# Design review: a minibinder against a bacterial PA14 domain-containing protein

The binder covers a patch of β-strands and the glycine-rich loops beside it on a bacterial PA14 domain-containing protein. The strands present a mix of nonpolar, polar and charged side chains, while the loops offer exposed backbone. The starting design is a helical minibinder of 94 residues, with helix 1 lying across strands and loops and helix 2 alongside one loop.

Target sequence: MNIRILGSAATAVALLASMPADAASISLSATVRDFSAAHPDFEDGISGLVPGLVSSTLNAEGNPDFIGAPGAGAISSAASFDQWYKDVPGTNTAYTINLTLNEIAPGSGIFSYANSAFFPIDGVATDTEGRPHNYHFTLELETSFTYQGGEVFNFTGDDDLWVYIDGQLCMDLGGVHGAVSGSCSLDSLGLTVGEDYAFKLFFAERHTTESNFRVDTTILLEDTSVPEPGMLGLLGLGLVGMGALRRRR

Starting binder sequence: MSDDTDEEIRARAKLSFYSGAAAHLKRRVEQHAAAVRAGDPQAEPELRLEREALDQVYEASQPYDPDGTLGERLDEIIDLADRRIAEAEELRRR

Predicted structure:
Amino acid sequence: MNIRILGSAATAVALLASMPADAASISLSATVRDFSAAHPDFEDGISGLVPGLVSSTLNAEGNPDFIGAPGAGAISSAASFDQWYKDVPGTNTAYTINLTLNEIAPGSGIFSYANSAFFPIDGVATDTEGRPHNYHFTLELETSFTYQGGEVFNFTGDDDLWVYIDGQLCMDLGGVHGAVSGSCSLDSLGLTVGEDYAFKLFFAERHTTESNFRVDTTILLEDTSVPEPGMLGLLGLGLVGMGALRRRR
Amino acid sequence: MSDDTDEEIRARAKLSFYSGAAAHLKRRVEQHAAAVRAGDPQAEPELRLEREALDQVYEASQPYDPDGTLGERLDEIIDLADRRIAEAEELRRR
């Protein structure tokens, strides 16, 4: 949580009261895929930060390709990596979550999400393999934005993170490592002000102990959140015959 | 040749981000400062919010700004915001 802390004991309460009403938020839908610790790319040692493990552009399926030597970054092969961001029956199970970035101050245009205990499928995925959390998952998300010039994206966390903007690699933090940071300045990508571009983020937590996920950005990312499964089910029971069509309009 | 540590790499990434955030807030402050002078009543509330965000960026960036260069840029943006807020307050009192 963020708890967000908030600071001092008295200020923590006041801060909670002052944030929600005025600060904007961006909610992003993400696909989390649960893997077994027995998968060759999980619990296979600590590599440190290793740049250059993935292709500089996305492949035709919209995913990164592994271009390292087998074993680089504790990734066994291109074939094993190809499973990370695809539904592969018998190898992974996919879940959808929402991540909500909050403006750090109302009107700032600076959005943040932070979780130093990032285990998004605890309690949803049923097998932790005897560990206190699910430590073996990939996360991907995709959204879009209109480029205005000057935007930056910053990530701090572990383990692997790759960000592609307009299909170009902009953040390259691969490997099994403790928390590291990277920053991407969008002005270096040759984008045209006023045009819309894709934002894709690829993350993996692969090894027991820590999972940290912090994003700070000035990109005005398009909200992609989906209703929670329970909320969708309630709407479905009450509105399925009419509401599904109306909801989609 | 120098081998940077993970901590040094992280510090440079943080400074790069906060430098971009400062540039972002500068553009917004300049826009709303001009709007105050043009008589837009929504500009002063926006400028006050940006002024608060500038304080947060200033405080958060200090550990990564040992030369004070980013702090100097932020001070200039803060001064502009403060002057235009004061002008807007004066106009409302007249």

All complexes described here are computed models, and the binding outcomes are predicted from them, not measured. Each variant is compared with the parent sequence, meaning the best design up to that point.

## F17->H

Binder F17, in helix 1, rests against target I110, V152, N154, D216 and T217. With histidine here, predicted affinity is much lower, and F17 stays. The variant cannot be placed on the target with confidence, so its contacts are unknown. A smaller, more polar ring is probably a poor match for the nonpolar surface of target I110 and V152.

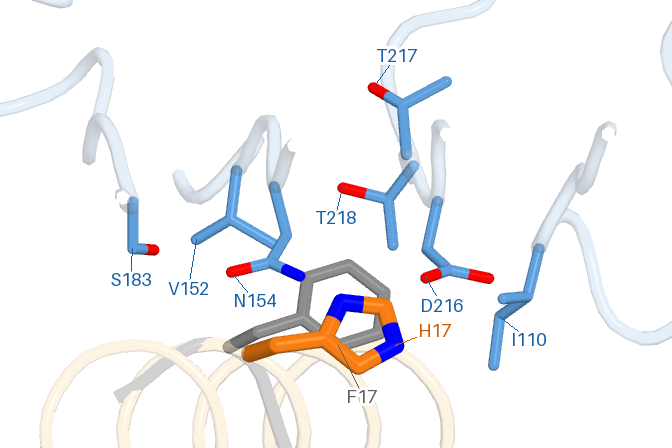
F17->H is laid onto the parent's pose near target I110, V152, N154, D216 and T217, with the old side chain gray, the new one orange and target residues blue. The close-ups each come from a single predicted structure, whose polar contacts are dashed; the description keeps to bonds found in a majority of the models.

## E50->V

Binder E50, in helix 2, only grazes target G107. Valine is predicted to improve binding greatly, and the edit is carried forward. V50 has just as little contact, but binder H24 now meets target I110, and binder R27 lies against target G150 and hydrogen-bonds to its backbone. Removing a charge beside the loop may let helix 1 settle more closely, although the contacts at position 50 do not themselves explain the gain.

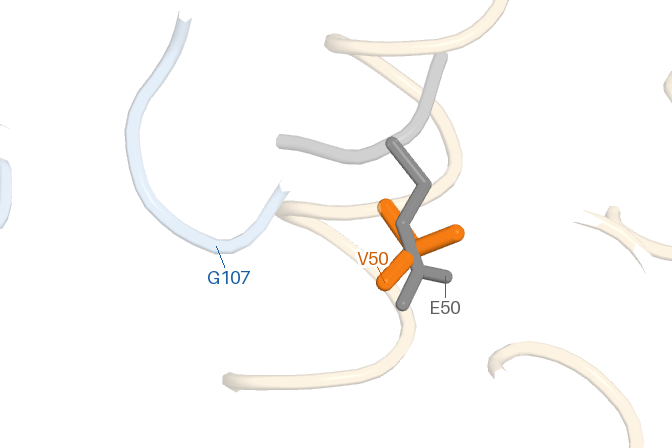
E50->V is shown beside target G107.

## K14->N

In helix 1, binder K14 forms a salt bridge with target D216 while sitting near the positive charge of target R214. Asparagine is predicted to impair binding severely, so the parent sequence stands. N14 hydrogen-bonds to target N154 and binder Q56 reaches target A105, but the salt bridge is gone and binder R27 no longer packs against target G150. A short polar side chain may cover too little of the strand surface.

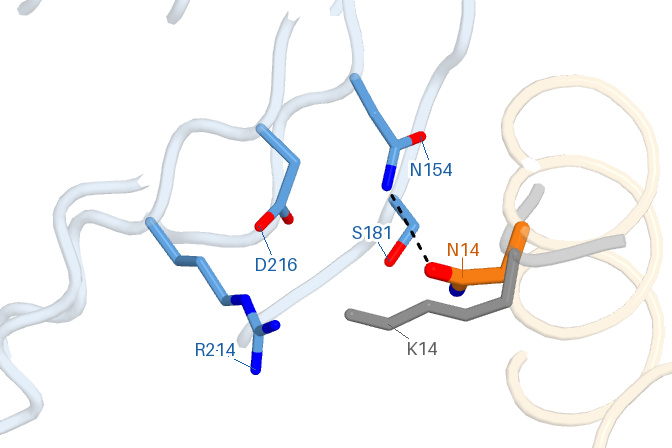
K14->N is shown with target N154, S181, R214 and D216.

## K14->Y

The same binder lysine, paired with target D216 and close to R214, becomes tyrosine. Predicted affinity is much higher, and Y14 joins the parent sequence. It hydrogen-bonds to target T156, R214 and D216 and lies against R214, while binder S16 gains a hydrogen bond to target S183. The likely benefit is a large, uncharged side chain that reaches the strands without repelling the arginine.

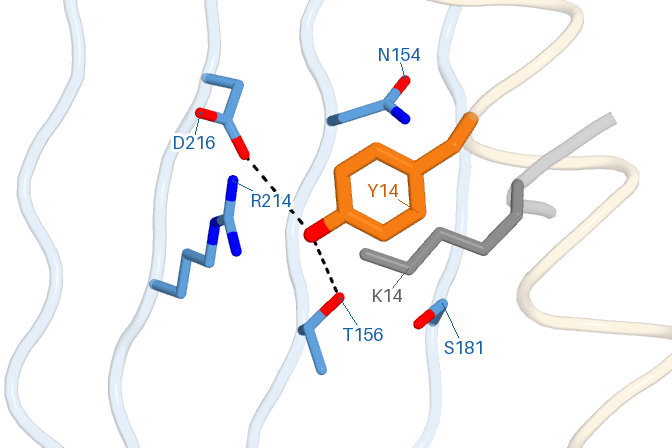
K14->Y is shown with target N154, T156, S181, R214 and D216.

## E46->M

Binder E46, in helix 2, has only marginal contact with target G107. Methionine leaves predicted affinity about the same and is not kept. M46 is equally peripheral, so its nonpolar side chain probably finds little to bury against.

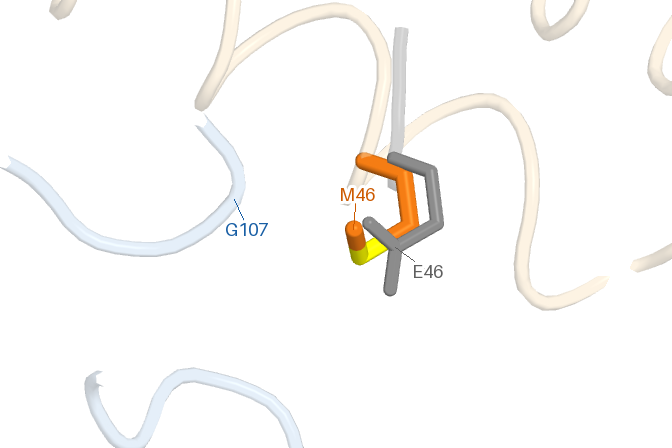
E46->M appears next to target G107.

## L49->G

Binder L49, in helix 2, leans on target A21, P106 and G107. The edit to glycine is predicted to improve binding and is carried forward. G49 only skims target A105 and P106, but other contacts form: binder H32 hydrogen-bonds to the target G107 backbone, binder E46 packs against that glycine, and binder E52 meets target A105. Meanwhile, binder A13 loses a backbone hydrogen bond to target N154, and binder Y14 loses its contacts with target R214. Removing bulk plausibly lets the loop nestle against the helices, outweighing these losses and glycine's usual cost to helix stability.

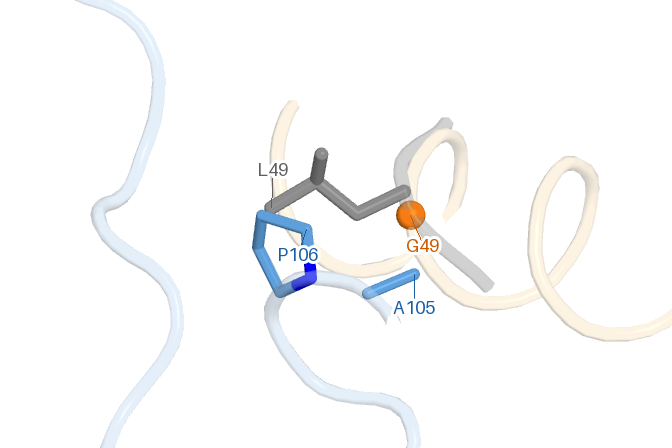
L49->G is shown near target A105 and P106, with the old binder laid onto the new pose.

## Q42->M

Binder Q42, in helix 2, brushes target A21. Predicted affinity is essentially unchanged with methionine, and Q42 stays. M42 makes no persistent target contact, which suggests that this position contributes little.

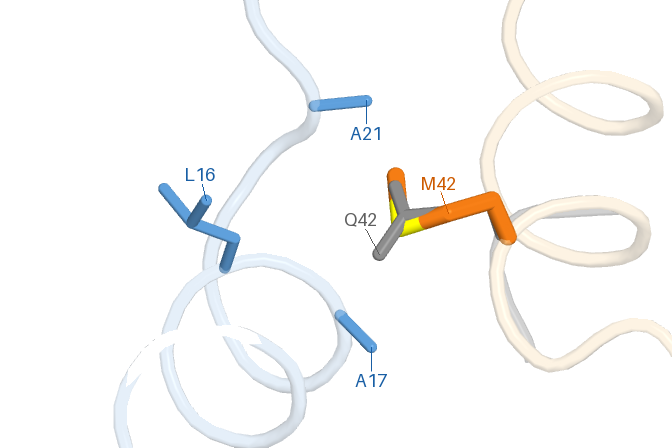
Q42->M is shown with target L16, A17 and A21.

## E46->H

Binder E46 now sits against target G107 in the parent sequence. Histidine is predicted neither to improve nor to impair binding appreciably, so it is not adopted. H46 contacts both target P106 and G107, but the added contact appears to be worth little.

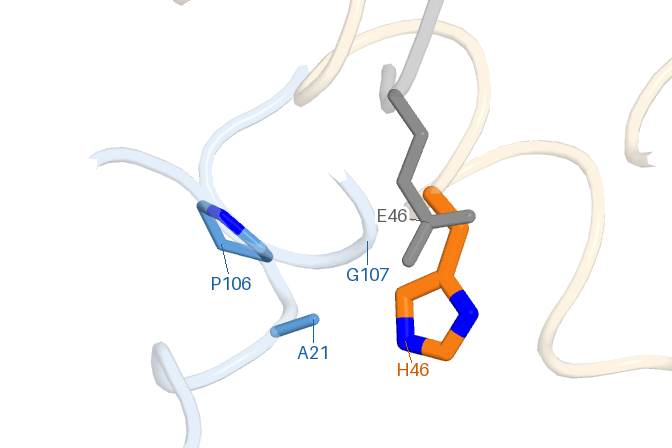
E46->H is shown with target A21, P106 and G107.

## E52->Q

In helix 2, binder E52 rests on target A105. Its neutral counterpart, glutamine, gives similar predicted affinity, and the parent sequence is retained. Q52 keeps the contact, which therefore seems not to depend on charge.

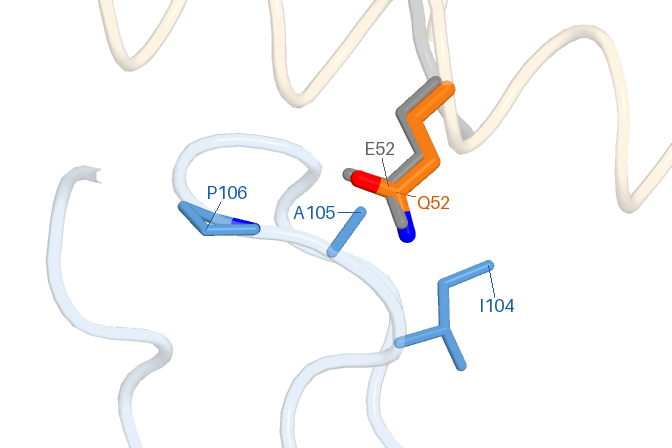
E52->Q appears alongside target I104, A105 and P106.

## R10->L

Binder R10, in helix 1, lies against target S181. Leucine makes no clear difference to predicted affinity, and R10 remains. L10 touches the same serine, so the aliphatic part of either side chain may be enough.

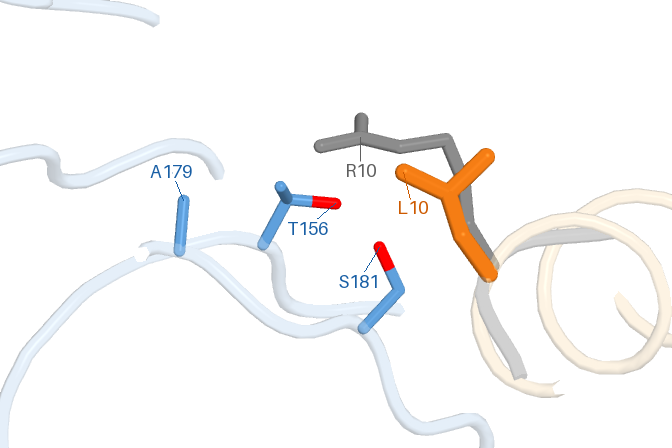
R10->L is shown with target T156, A179 and S181.

## A53->V

Binder A53, in helix 2, contacts target I104. Predicted affinity is far lower with valine, and alanine is kept. V53 still meets I104, but three pairings elsewhere disappear: binder F17 with target T217, binder L25 with target S108, and binder E52 with target A105. The branched side chain probably acts as a wedge in a tight space, disturbing the fit of both helices.

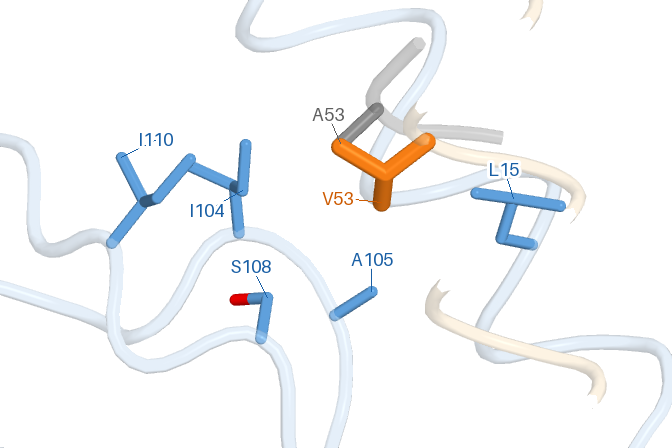
A53->V is shown among target L15, I104, A105, S108 and I110.

## Y14->M

In the current parent sequence, binder Y14 hydrogen-bonds to target T156. Methionine holds predicted affinity at about the same level and is not carried forward. M14 packs against target S181 instead, and the backbone of binder A13 gains a hydrogen bond to target S183. Tyrosine's hydroxyl thus looks dispensable. Taken with lysine and asparagine, this suggests a preference for a sizeable, uncharged side chain.

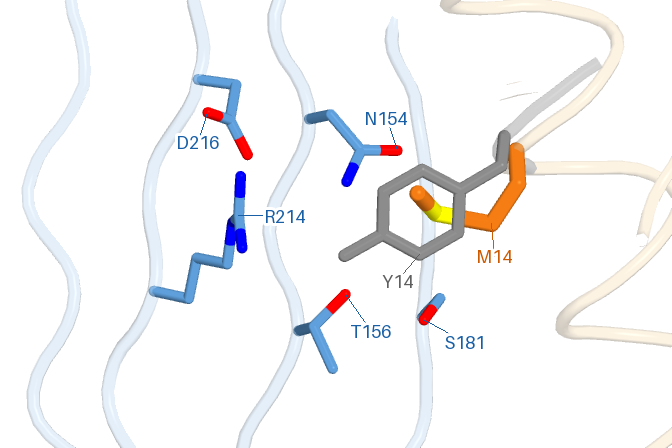
Y14->M is shown with target N154, T156, S181, R214 and D216.

## E46->Q

Binder E46, resting against target G107, becomes glutamine. Predicted binding hardly changes, and E46 stays. Q46 preserves the contact. As with methionine and histidine, losing the negative charge here seems unimportant.

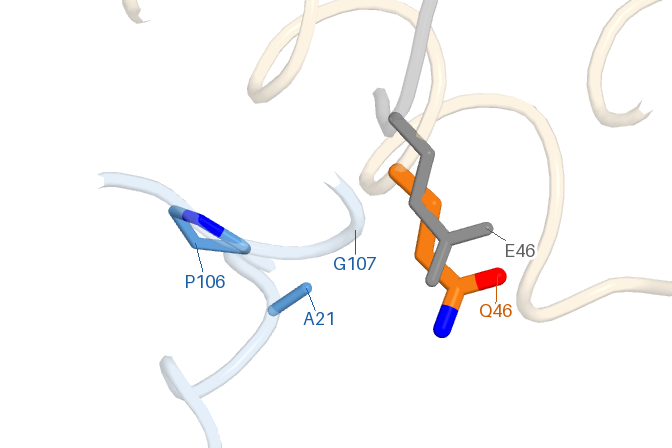
E46->Q appears with target A21, P106 and G107.

## E89->K

Binder E89, in helix 3, has no lasting contact with the target. After the charge reversal, predicted affinity is comparable, and the edit is not kept. K89 does not engage the target either, the likely reason its charge matters little.

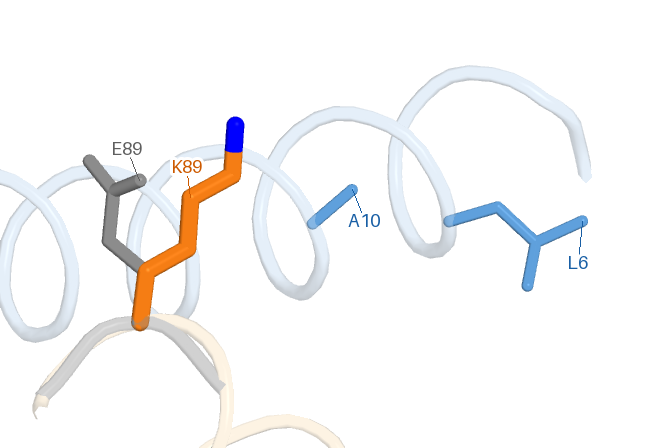
E89->K is shown with target L6 and A10.

## R93->V

Binder R93, near the end of helix 3, forms no consistent target contact. Valine is predicted to leave binding much as it is, so R93 remains. V93 also lacks a stable partner, and a new contact between binder P45 and target P20 brings no evident benefit.

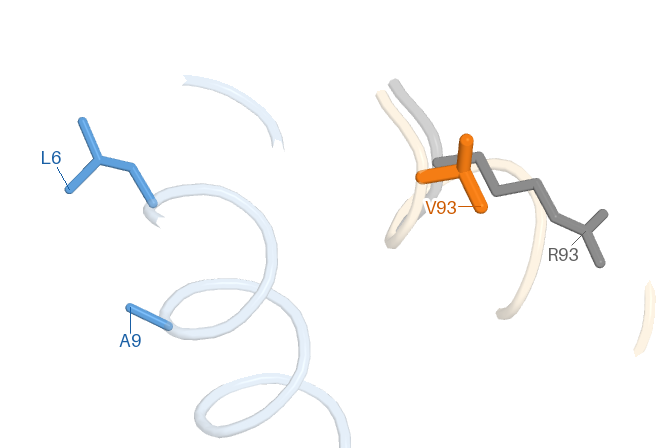
R93->V is shown with target L6 and A9.

## The resulting design: E50->V + K14->Y + L49->G

The best design overall carries E50->V + K14->Y + L49->G. Its predicted affinity is much higher than that of the starting design, and its interface is modeled with confidence.

Final binder sequence: MSDDTDEEIRARAYLSFYSGAAAHLKRRVEQHAAAVRAGDPQAEPELRGVREALDQVYEASQPYDPDGTLGERLDEIIDLADRRIAEAEELRRR

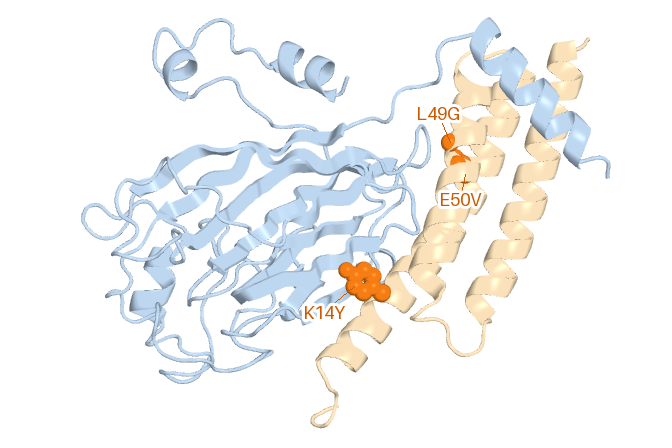
The whole final complex is shown with the target pale blue, the binder pale orange and the side chains that differ from the start as orange spheres.

## What the predictions favor

Helix 1 carries most of the modeled interface. The predictions favor phenylalanine over histidine at binder position 17, against target V152, N154, D216 and T217. At binder position 14 they favor a large, uncharged side chain, with tyrosine and methionine about equal. Binder H24, R27, R28 and H32 hydrogen-bond to the backbone of the target loops, and binder L25 covers target S108 and I110. These residues are not varied, so the case for keeping them rests on modeled contacts alone.

Along the target loop from I104 to G107, helix 2 appears to need a close fit. The predictions favor glycine over leucine at binder position 49, valine over glutamate at 50, and alanine over valine at 53. Binder positions 10, 42, 46, 52, 89 and 93 tolerate the edits tried without a predicted gain. The choices to avoid, on these models, are a smaller polar ring at 17, a short polar or positively charged side chain at 14, a negative charge at 50, and extra bulk at 49 or 53.